Engineer: The target is Regulator of microtubule dynamics protein 1.

Target sequence: MSELELDIKTADELFDNNKTQELYDLLLKRKDSQNAEVEWRLARACRVLAEKSEDTDTKKNMTYEALEHAKLALSIDDKNFACHKWYAIALSIVGDYEGTKAKLQNAYIMKEHFEKAIELNTTDPTSRHLLGLWCFTFADMPWYTRKLASAIFASPPSSTYDEALGHFQKAEELEPNFFSKNHLLLGKTFLRQKKYEEAKLWLDKAVNKNPCKTVDDDIAKKEAEELLKSL

Starting minibinder sequence: GREEAERQFQKNLRDAEQDYKDQVAENYNLFLFSKSEISSKEDIKELKDKYKKISAQLAKNYKQKIIDIREEAKRQ

Predicted structure:
């Protein structure tokens, strides 16, 4: 096993133990390796470090650094599902800083890469969840945003709540209870369809996540609690 | 009773106004972005016409929402 392969294995162990700064520092020493497995892991580490940061400048800088690593990973190995997945994730999280316009500019690029990630690994529940989130985002797009976008996009991105639901359900089928945000989005999708009993079932699952291991778990639990109060 | 209904009515009015303000701001920001991506005078005119029509419809929807809120409160 090469020294590089050992570092990647160590990085995965560090990630599994929530030692993301340590894995980032380890793999950053390999930045000149031109290795896709290093680069998509650096993109993932940057996203987690951005999530945990309280400093807004650091959070933004780590977010854009994630995109730089994801771009490099994909340019090195476009047959690797994780490279496609993390490039699309990086476009998405940068869009959160740049708002609706970035989402519209990158929407089909993101969809294509999520679809390619699914093609390259059909059992990854996270890729399905992310495609579901893509569908939900554009199904939930306000009518005025869609109408104005038609002035500069010949075919503005669109989807339906049924499409989003199908992907979230498939993600849950592939690995039950893998992600409480997937439960939250199942609940939200059913709410948009006015299927209140189904929505309550899934929102209850998100609320009852214990322990909450990640920032995403905490956010999903809090949003699900608020949605249930309005029911 | 009537006091609780009045509090809900005022809340519904405030929420509708905030929603309208948020929609107006979001539409304007997208308009500014879209305008910066276009160099053709003809295409800019089309974008401005769409923005004006959307803005008018948002205002109309807001007025109708206020009417609906008042009618619902009257029935209670």
């Amino acid at each position: 096993m090469s020294e590089l392969e050992l570092d990647i294995k160590t990085a995965d162990e560090l990630f599994d133990n929530n030692k993301t700064q340590e894995l980032y520092d380890l793999l950053l020493k390999r930045k000149d390796s031109q290795n896709a497995e290093v680069e998509w892991r650096l993109a993932r580490a940057c996203r987690v470090l951005a999530e945990k940061s309280e400093d807004t400048d650091t959070k933004k800088n780590m977010t854009y650094e994630a995109l730089e690593h994801a771009k490099l990973a994909l340019s090195i190995d476009d047959k690797n599902f994780a490279c496609h997945k993390w490039y699309a994730i990086a476009l998405s999280i940068v869009g959160d800083y740049e708002g609706t316009k970035a989402k519209l500019q990158n929407a089909y690029i993101m969809k294509e890469h999520f679809e390619k990630a699914i093609e390259l690994n059909t059992t990854d529940p996270t890729s399905r969840h992310l495609l579901g989130l893509w569908c939900f985002t554009f199904a939930d797009m306000p009518w005025y945003t869609r109408k104005l976008a038609s002035a500069i996009f010949a075919s503005p991105p669109s989807s339906t709540y049924d499409e989003a639901l199908g992907h979230f359900q498939k993600a849950e089928e592939l690995e039950p209870n893998f992600f409480s945000k997937n439960h939250l989005l199942l609940g939200k999708t059913f709410l948009r369809q006015k299927k209140y009993e189904e929505a309550k079932l899934w929102l209850d699952k998100a609320v009852n996540k214990n322990p909450c291991k990640t920032v995403d778990d905490d956010i999903a639990k809090k949003e699900a609690e608020e949605l249930l109060k309005s029911l | 009773g009537r006091e609780e209904a009045e509090r809900q009515f005022q809340k519904n009015l405030r929420d509708a106004e905030q929603d309208y303000k948020d929609q107006v701001a979001e539409n304007y920001n997208l308009f500014l972005f879209s305008k910066s991506e276009i160099s053709s005078k003809e295409d800019i005119k089309e974008l401005k016409d769409k923005y004006k029509k959307i803005s008018a419809q948002l205002a109309k929807n807001y007025k109708q929402k206020i009417i609906d809120i008042r009618e619902e409160a009257k029935r209670q």

Analyst: Every structure and binding outcome here comes from computation rather than experiment.

Engineer: What does L58Y do in the binder's second helix?

Analyst: It is predicted to weaken binding greatly. Leu58 rests against target Trp143 and Tyr144, whereas the tyrosine variant has no reliable bound arrangement. A rigid ring may be too bulky beside these aromatics.

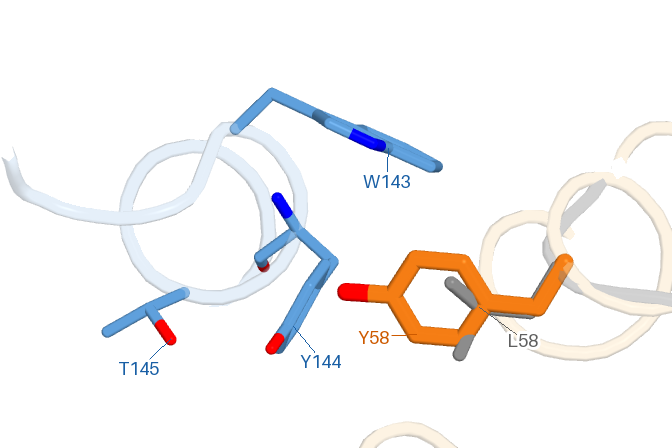
L58Y laid onto the parent's pose, with the old side chain gray, the new one orange, and target Trp143, Tyr144 and Thr145 blue. Throughout, dashed lines are the polar contacts of just the one model drawn; the text follows the consensus of the predictions, so the two can differ.

Engineer: What about E46T, in the same helix?

Analyst: Predicted affinity is higher, so E46T joins the parent sequence. Neither residue touches the target consistently. Elsewhere, binder Glu37 gains contact with target Lys101, and binder Phe33 leaves target Ile152. These shifts don't clearly explain the gain.

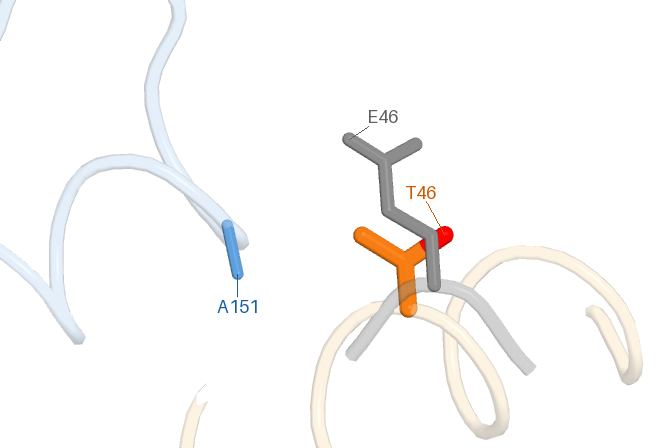
E46T with target Ala151.

Engineer: And L47S next door?

Analyst: This variant is far less likely to bind, by the model. Leu47 lies against target Leu148, and with serine the binder cannot be placed confidently. A small polar side chain probably leaves that hydrophobic surface uncovered.

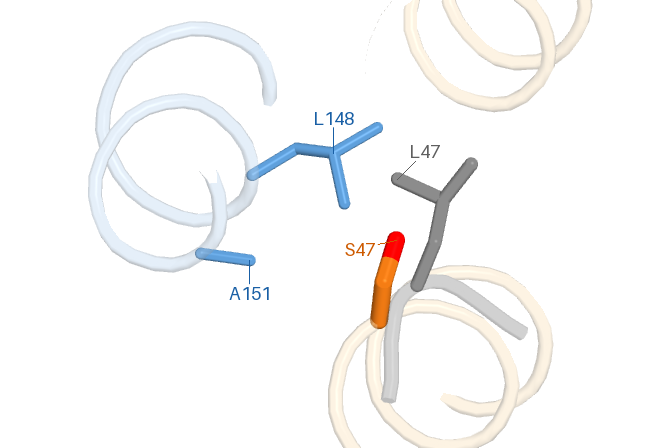
L47S with target Leu148 and Ala151.

Engineer: How does I54F fare in the second helix?

Analyst: It is predicted to impair binding severely. Ile54 nestles among target Trp143, Tyr144, Lys147 and Leu148. The variant gives no dependable complex, suggesting that this parent sequence accommodates the ring poorly.

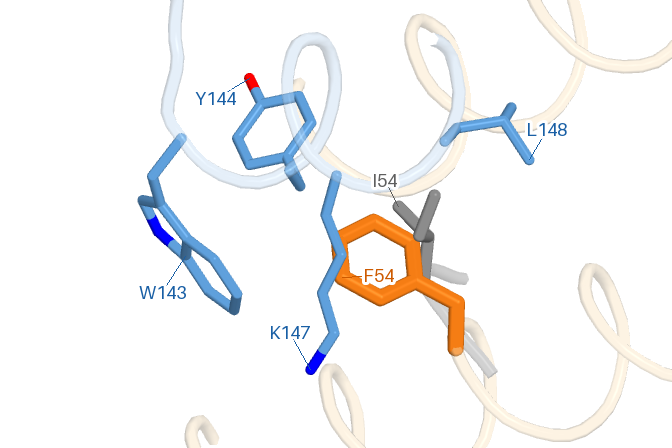
I54F with target Trp143, Tyr144, Lys147 and Leu148.

Engineer: What happens with S34I in the first helix?

Analyst: It is predicted to strengthen binding and is carried forward. Ser34 meets only target Ile152, while isoleucine also reaches Thr100 and Leu148, plausibly burying more nonpolar surface. Binder Glu37 trades its salt bridge with target Lys101 for contact with Gly99 and a hydrogen bond to the Thr100 backbone. Binder Phe33 also leaves Lys101.

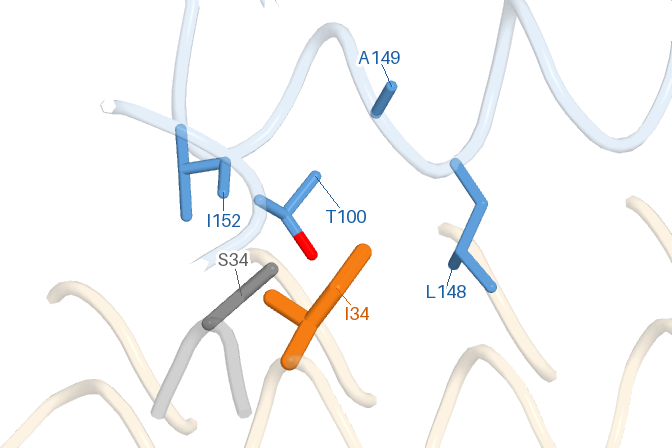
S34I with target Thr100, Leu148, Ala149 and Ile152.

Engineer: And Y51V in the second helix?

Analyst: Predicted affinity is much lower. Tyr51 only grazes target Leu148, and valine sits against it more fully. However, binder Ile34 loses target Thr100, and binder Glu37 loses its Gly99 contact and backbone hydrogen bond. Tyrosine's bulk may help hold the binder's helices in position.

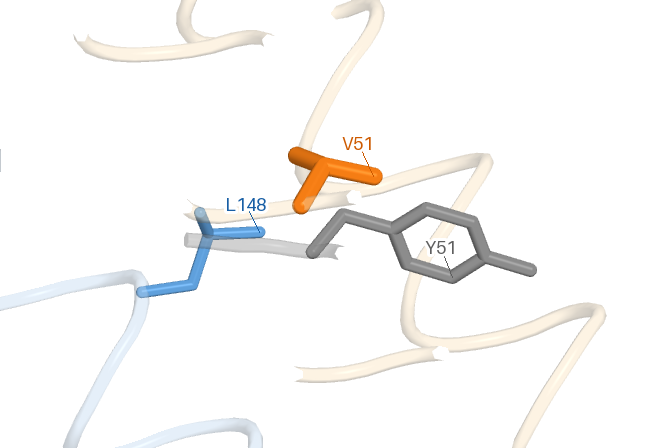
Y51V with target Leu148.

Engineer: What does L58M do?

Analyst: Predicted binding is about the same, so Leu58 stays. Methionine keeps leucine's contacts with target Trp143 and Tyr144. Its flexible nonpolar chain presumably adapts where tyrosine's ring does not.

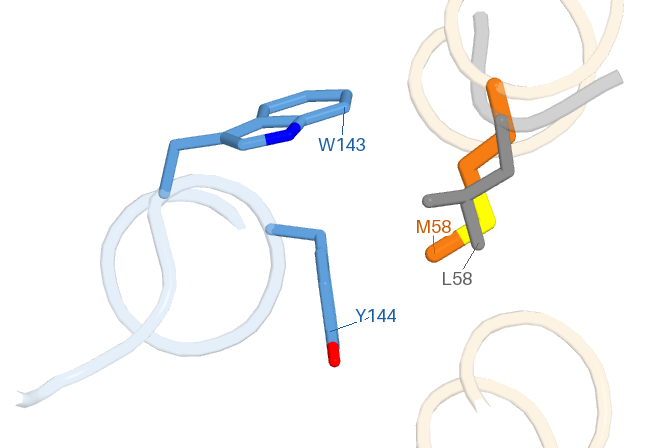
L58M with target Trp143 and Tyr144.

Engineer: How about E37Y, at the end of the first helix?

Analyst: It is predicted to weaken binding sharply. Glu37 lies against the target's Gly99 and Thr100 loop, hydrogen bonding to the threonine's backbone and side chain. Tyrosine meets target Ile152 instead, and binder Ile34 loses Thr100. The new packing apparently cannot replace that polar anchor.

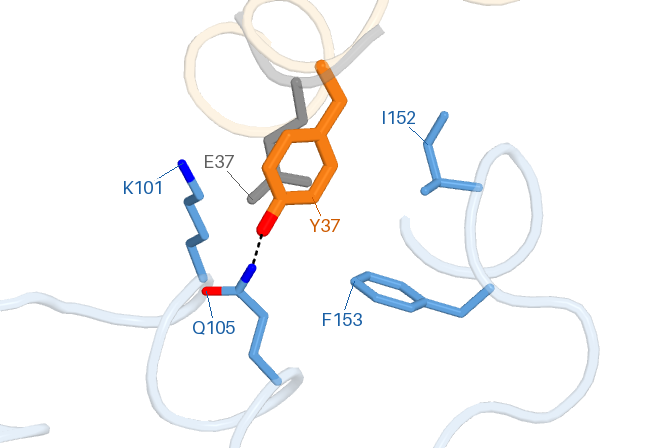
E37Y, with the old binder laid onto the new pose, and target Lys101, Gln105, Ile152 and Phe153.

Engineer: What does the model make of I54Q?

Analyst: It finds this variant much less likely to bind. Isoleucine's contacts with target Trp143, Tyr144, Lys147 and Leu148 give way to an uncertain placement. A polar amide probably suits this largely nonpolar patch poorly.

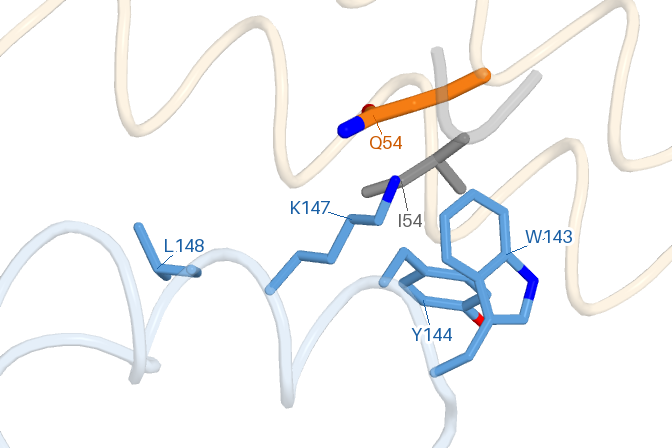
I54Q with target Trp143, Tyr144, Lys147 and Leu148.

Engineer: And I54M?

Analyst: Predicted affinity is again far lower, with no trustworthy arrangement replacing isoleucine's contacts. Methionine is hydrophobic too, so in this parent sequence the compact, branched shape of Ile54 seems to matter.

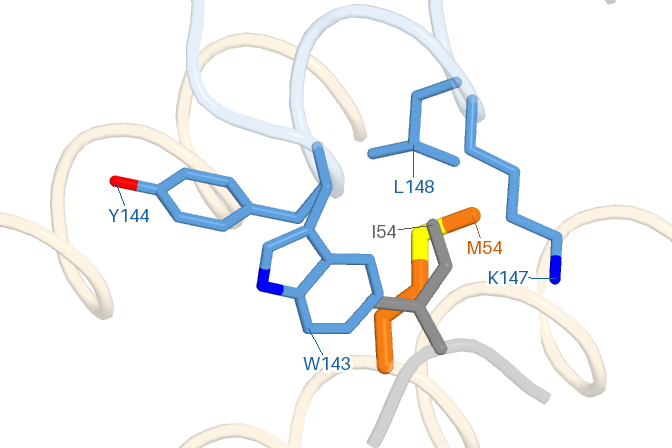
I54M with target Trp143, Tyr144, Lys147 and Leu148.

Engineer: What about F33K in the first helix?

Analyst: It is predicted to improve binding greatly and enters the parent sequence. Phe33 presses against target Gly99 and Thr100, while lysine only brushes Glu98 and Thr100. Binder Ile34 now reaches target Phe153, and binder Asp43 and Thr46 meet target Ile152, though binder Lys50 loses its hydrogen bond to target Ser150. Removing the ring may let the binder settle better. Lysine's charge could also suit Glu98, but no salt bridge is evident.

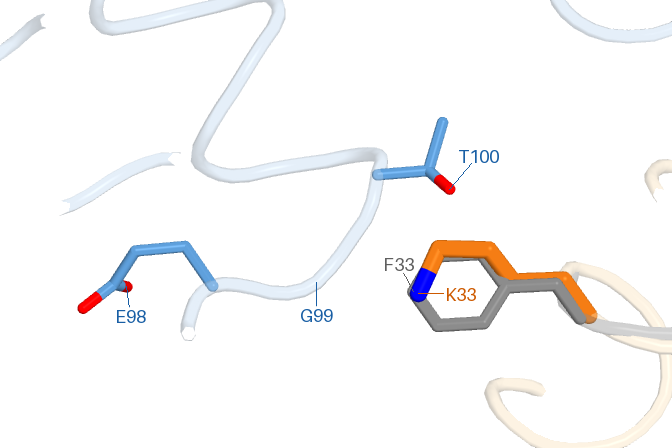
F33K with target Glu98, Gly99 and Thr100.

Engineer: How does nearby F31L compare?

Analyst: Predicted affinity is essentially unchanged, and Phe31 stays. Both side chains merely skim target Leu148, so there seems to be little direct contact to gain or lose.

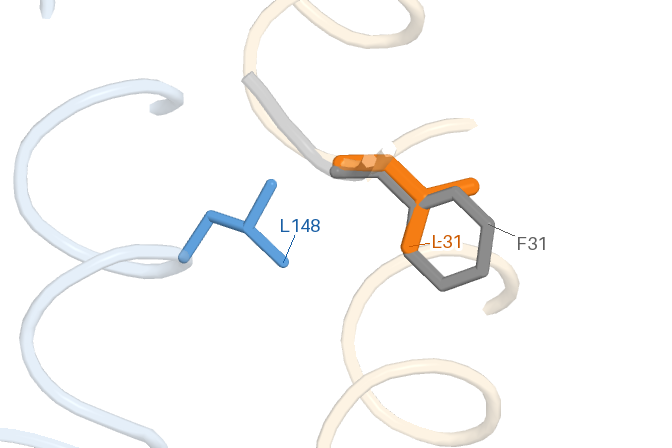
F31L with target Leu148.

Engineer: What does I54F do in the current parent sequence?

Analyst: Here it leaves predicted binding about level, and it is not kept. Phenylalanine retains target Trp143, Lys147 and Leu148 but loses Tyr144, which binder Asn27 now touches. At Leu148, binder Tyr51 gains contact as binder Lys50 loses it, and binder Asp43 leaves target Ile152. Only F33K separates this from the earlier I54F variant, so that mutation appears to make the interface more tolerant of the ring.

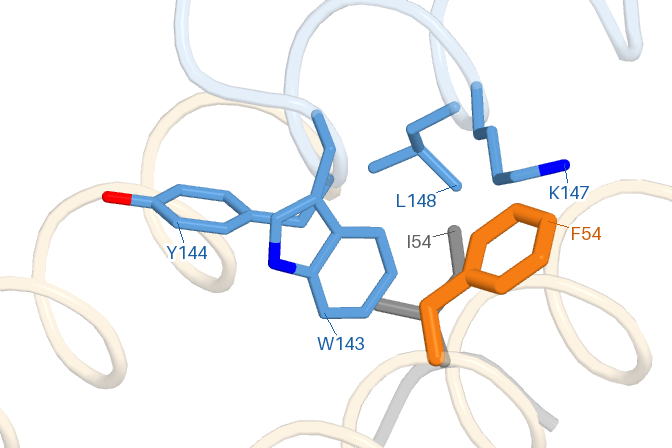
I54F with target Trp143, Tyr144, Lys147 and Leu148.

Engineer: And Q57M, a turn further along?

Analyst: The variant is about as likely to bind, by the model, so Gln57 remains. Both residues lean on target Trp143, suggesting that this contact doesn't need the amide. Binder Lys50 also comes close to the similarly charged target Lys147.

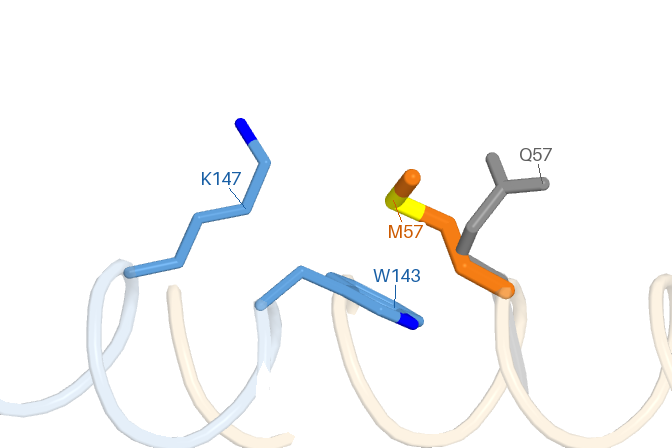
Q57M with target Trp143 and Lys147.

Engineer: What happens with K50W in that helix?

Analyst: Predicted binding hardly moves, and the parent sequence stands. Lys50 lies across target Leu148 and Ala151, whereas tryptophan, despite its size, keeps only Ala151.

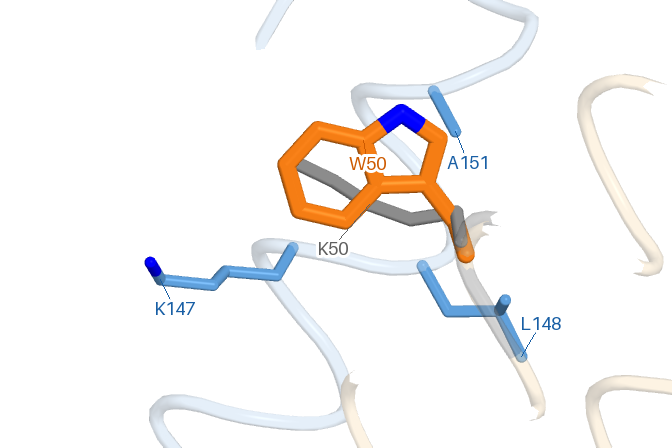
K50W with target Lys147, Leu148 and Ala151.

Engineer: And K50Q?

Analyst: Predicted affinity is similar, so Lys50 stays. Glutamine keeps target Leu148 and Ala151 and adds Lys147, while binder Asp43 loses target Ile152. A positive charge appears unnecessary here.

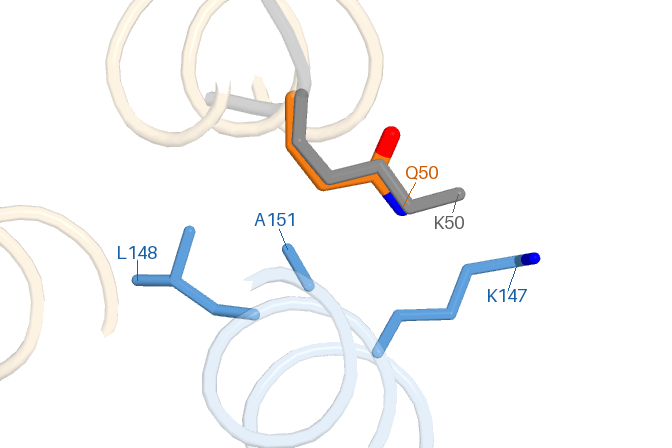
K50Q with target Lys147, Leu148 and Ala151.

Engineer: What does I34F do?

Analyst: It has no appreciable effect on predicted binding and is not adopted. Ile34 touches target Leu148, Ala149, Ile152 and Phe153, and phenylalanine exchanges Ile152 for Thr100. Binder Glu37 and Ile38 gain Phe153, while binder Leu30 loses Leu148. The gains and losses plausibly cancel.

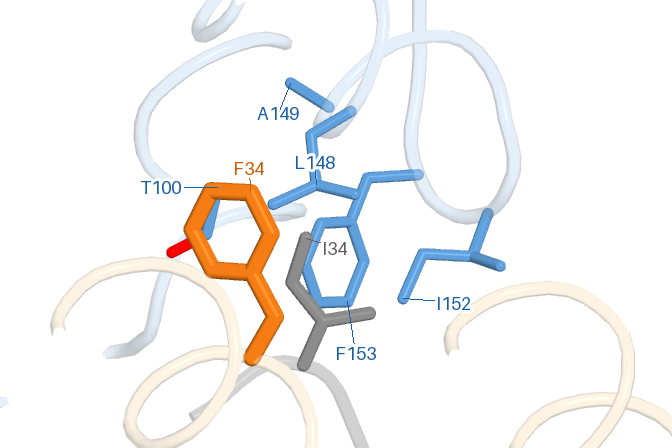
I34F with target Thr100, Leu148, Ala149, Ile152 and Phe153.

Engineer: Which variant ranks highest overall?

Analyst: The one carrying E46T, S34I and F33K. Its predicted affinity is far higher than the starting design's, and its interface is modelled with confidence.

Final sequence: GREEAERQFQKNLRDAEQDYKDQVAENYNLFLKIKSEISSKEDIKTLKDKYKKISAQLAKNYKQKIIDIREEAKRQ

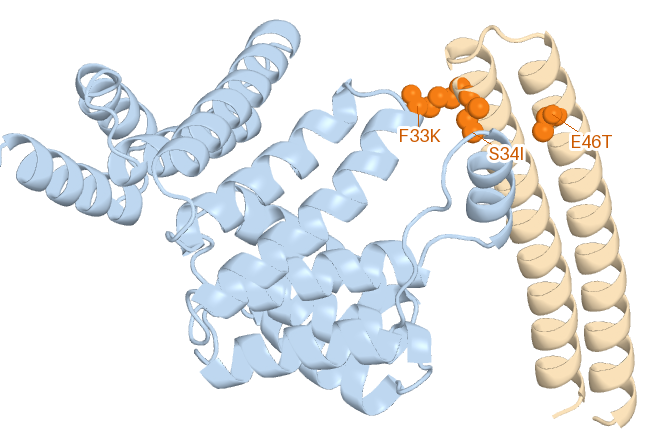
The whole final complex, with the target pale blue, the binder pale orange, and the side chains from F33K, S34I and E46T as orange spheres.

Engineer: What does this target want from a binder?

Analyst: The predictions favor nonpolar coverage of the target's helical face from Trp143 to Ile152, along with adjoining Phe153. At one end, binder Ile54 and Leu58 cover Trp143 and Tyr144, flanked by binder Gln23, Gln57 and Glu26, which hydrogen bonds to Tyr144. Further along, binder Leu30, Ile34 and Leu47 gather around target Leu148, and the latter two join binder Ile38 on target Ile152. Binder Glu37 supplies hydrogen bonds to the target loop at Thr100.

On the binder, they favor isoleucine or phenylalanine at 34, leucine at 47, and leucine or methionine at 58. Isoleucine is the dependable choice at 54, with phenylalanine tolerated only alongside Lys33. Lys33, Thr46 and Tyr51 are preferred despite limited direct contact, while positions 31, 50 and 57 accept the replacements tried.

They disfavor serine at 47, valine at 51, tyrosine at 37 or 58, and phenylalanine at 33. Glutamine and methionine at 54 are also predicted to impair binding, though both are assessed only without Lys33.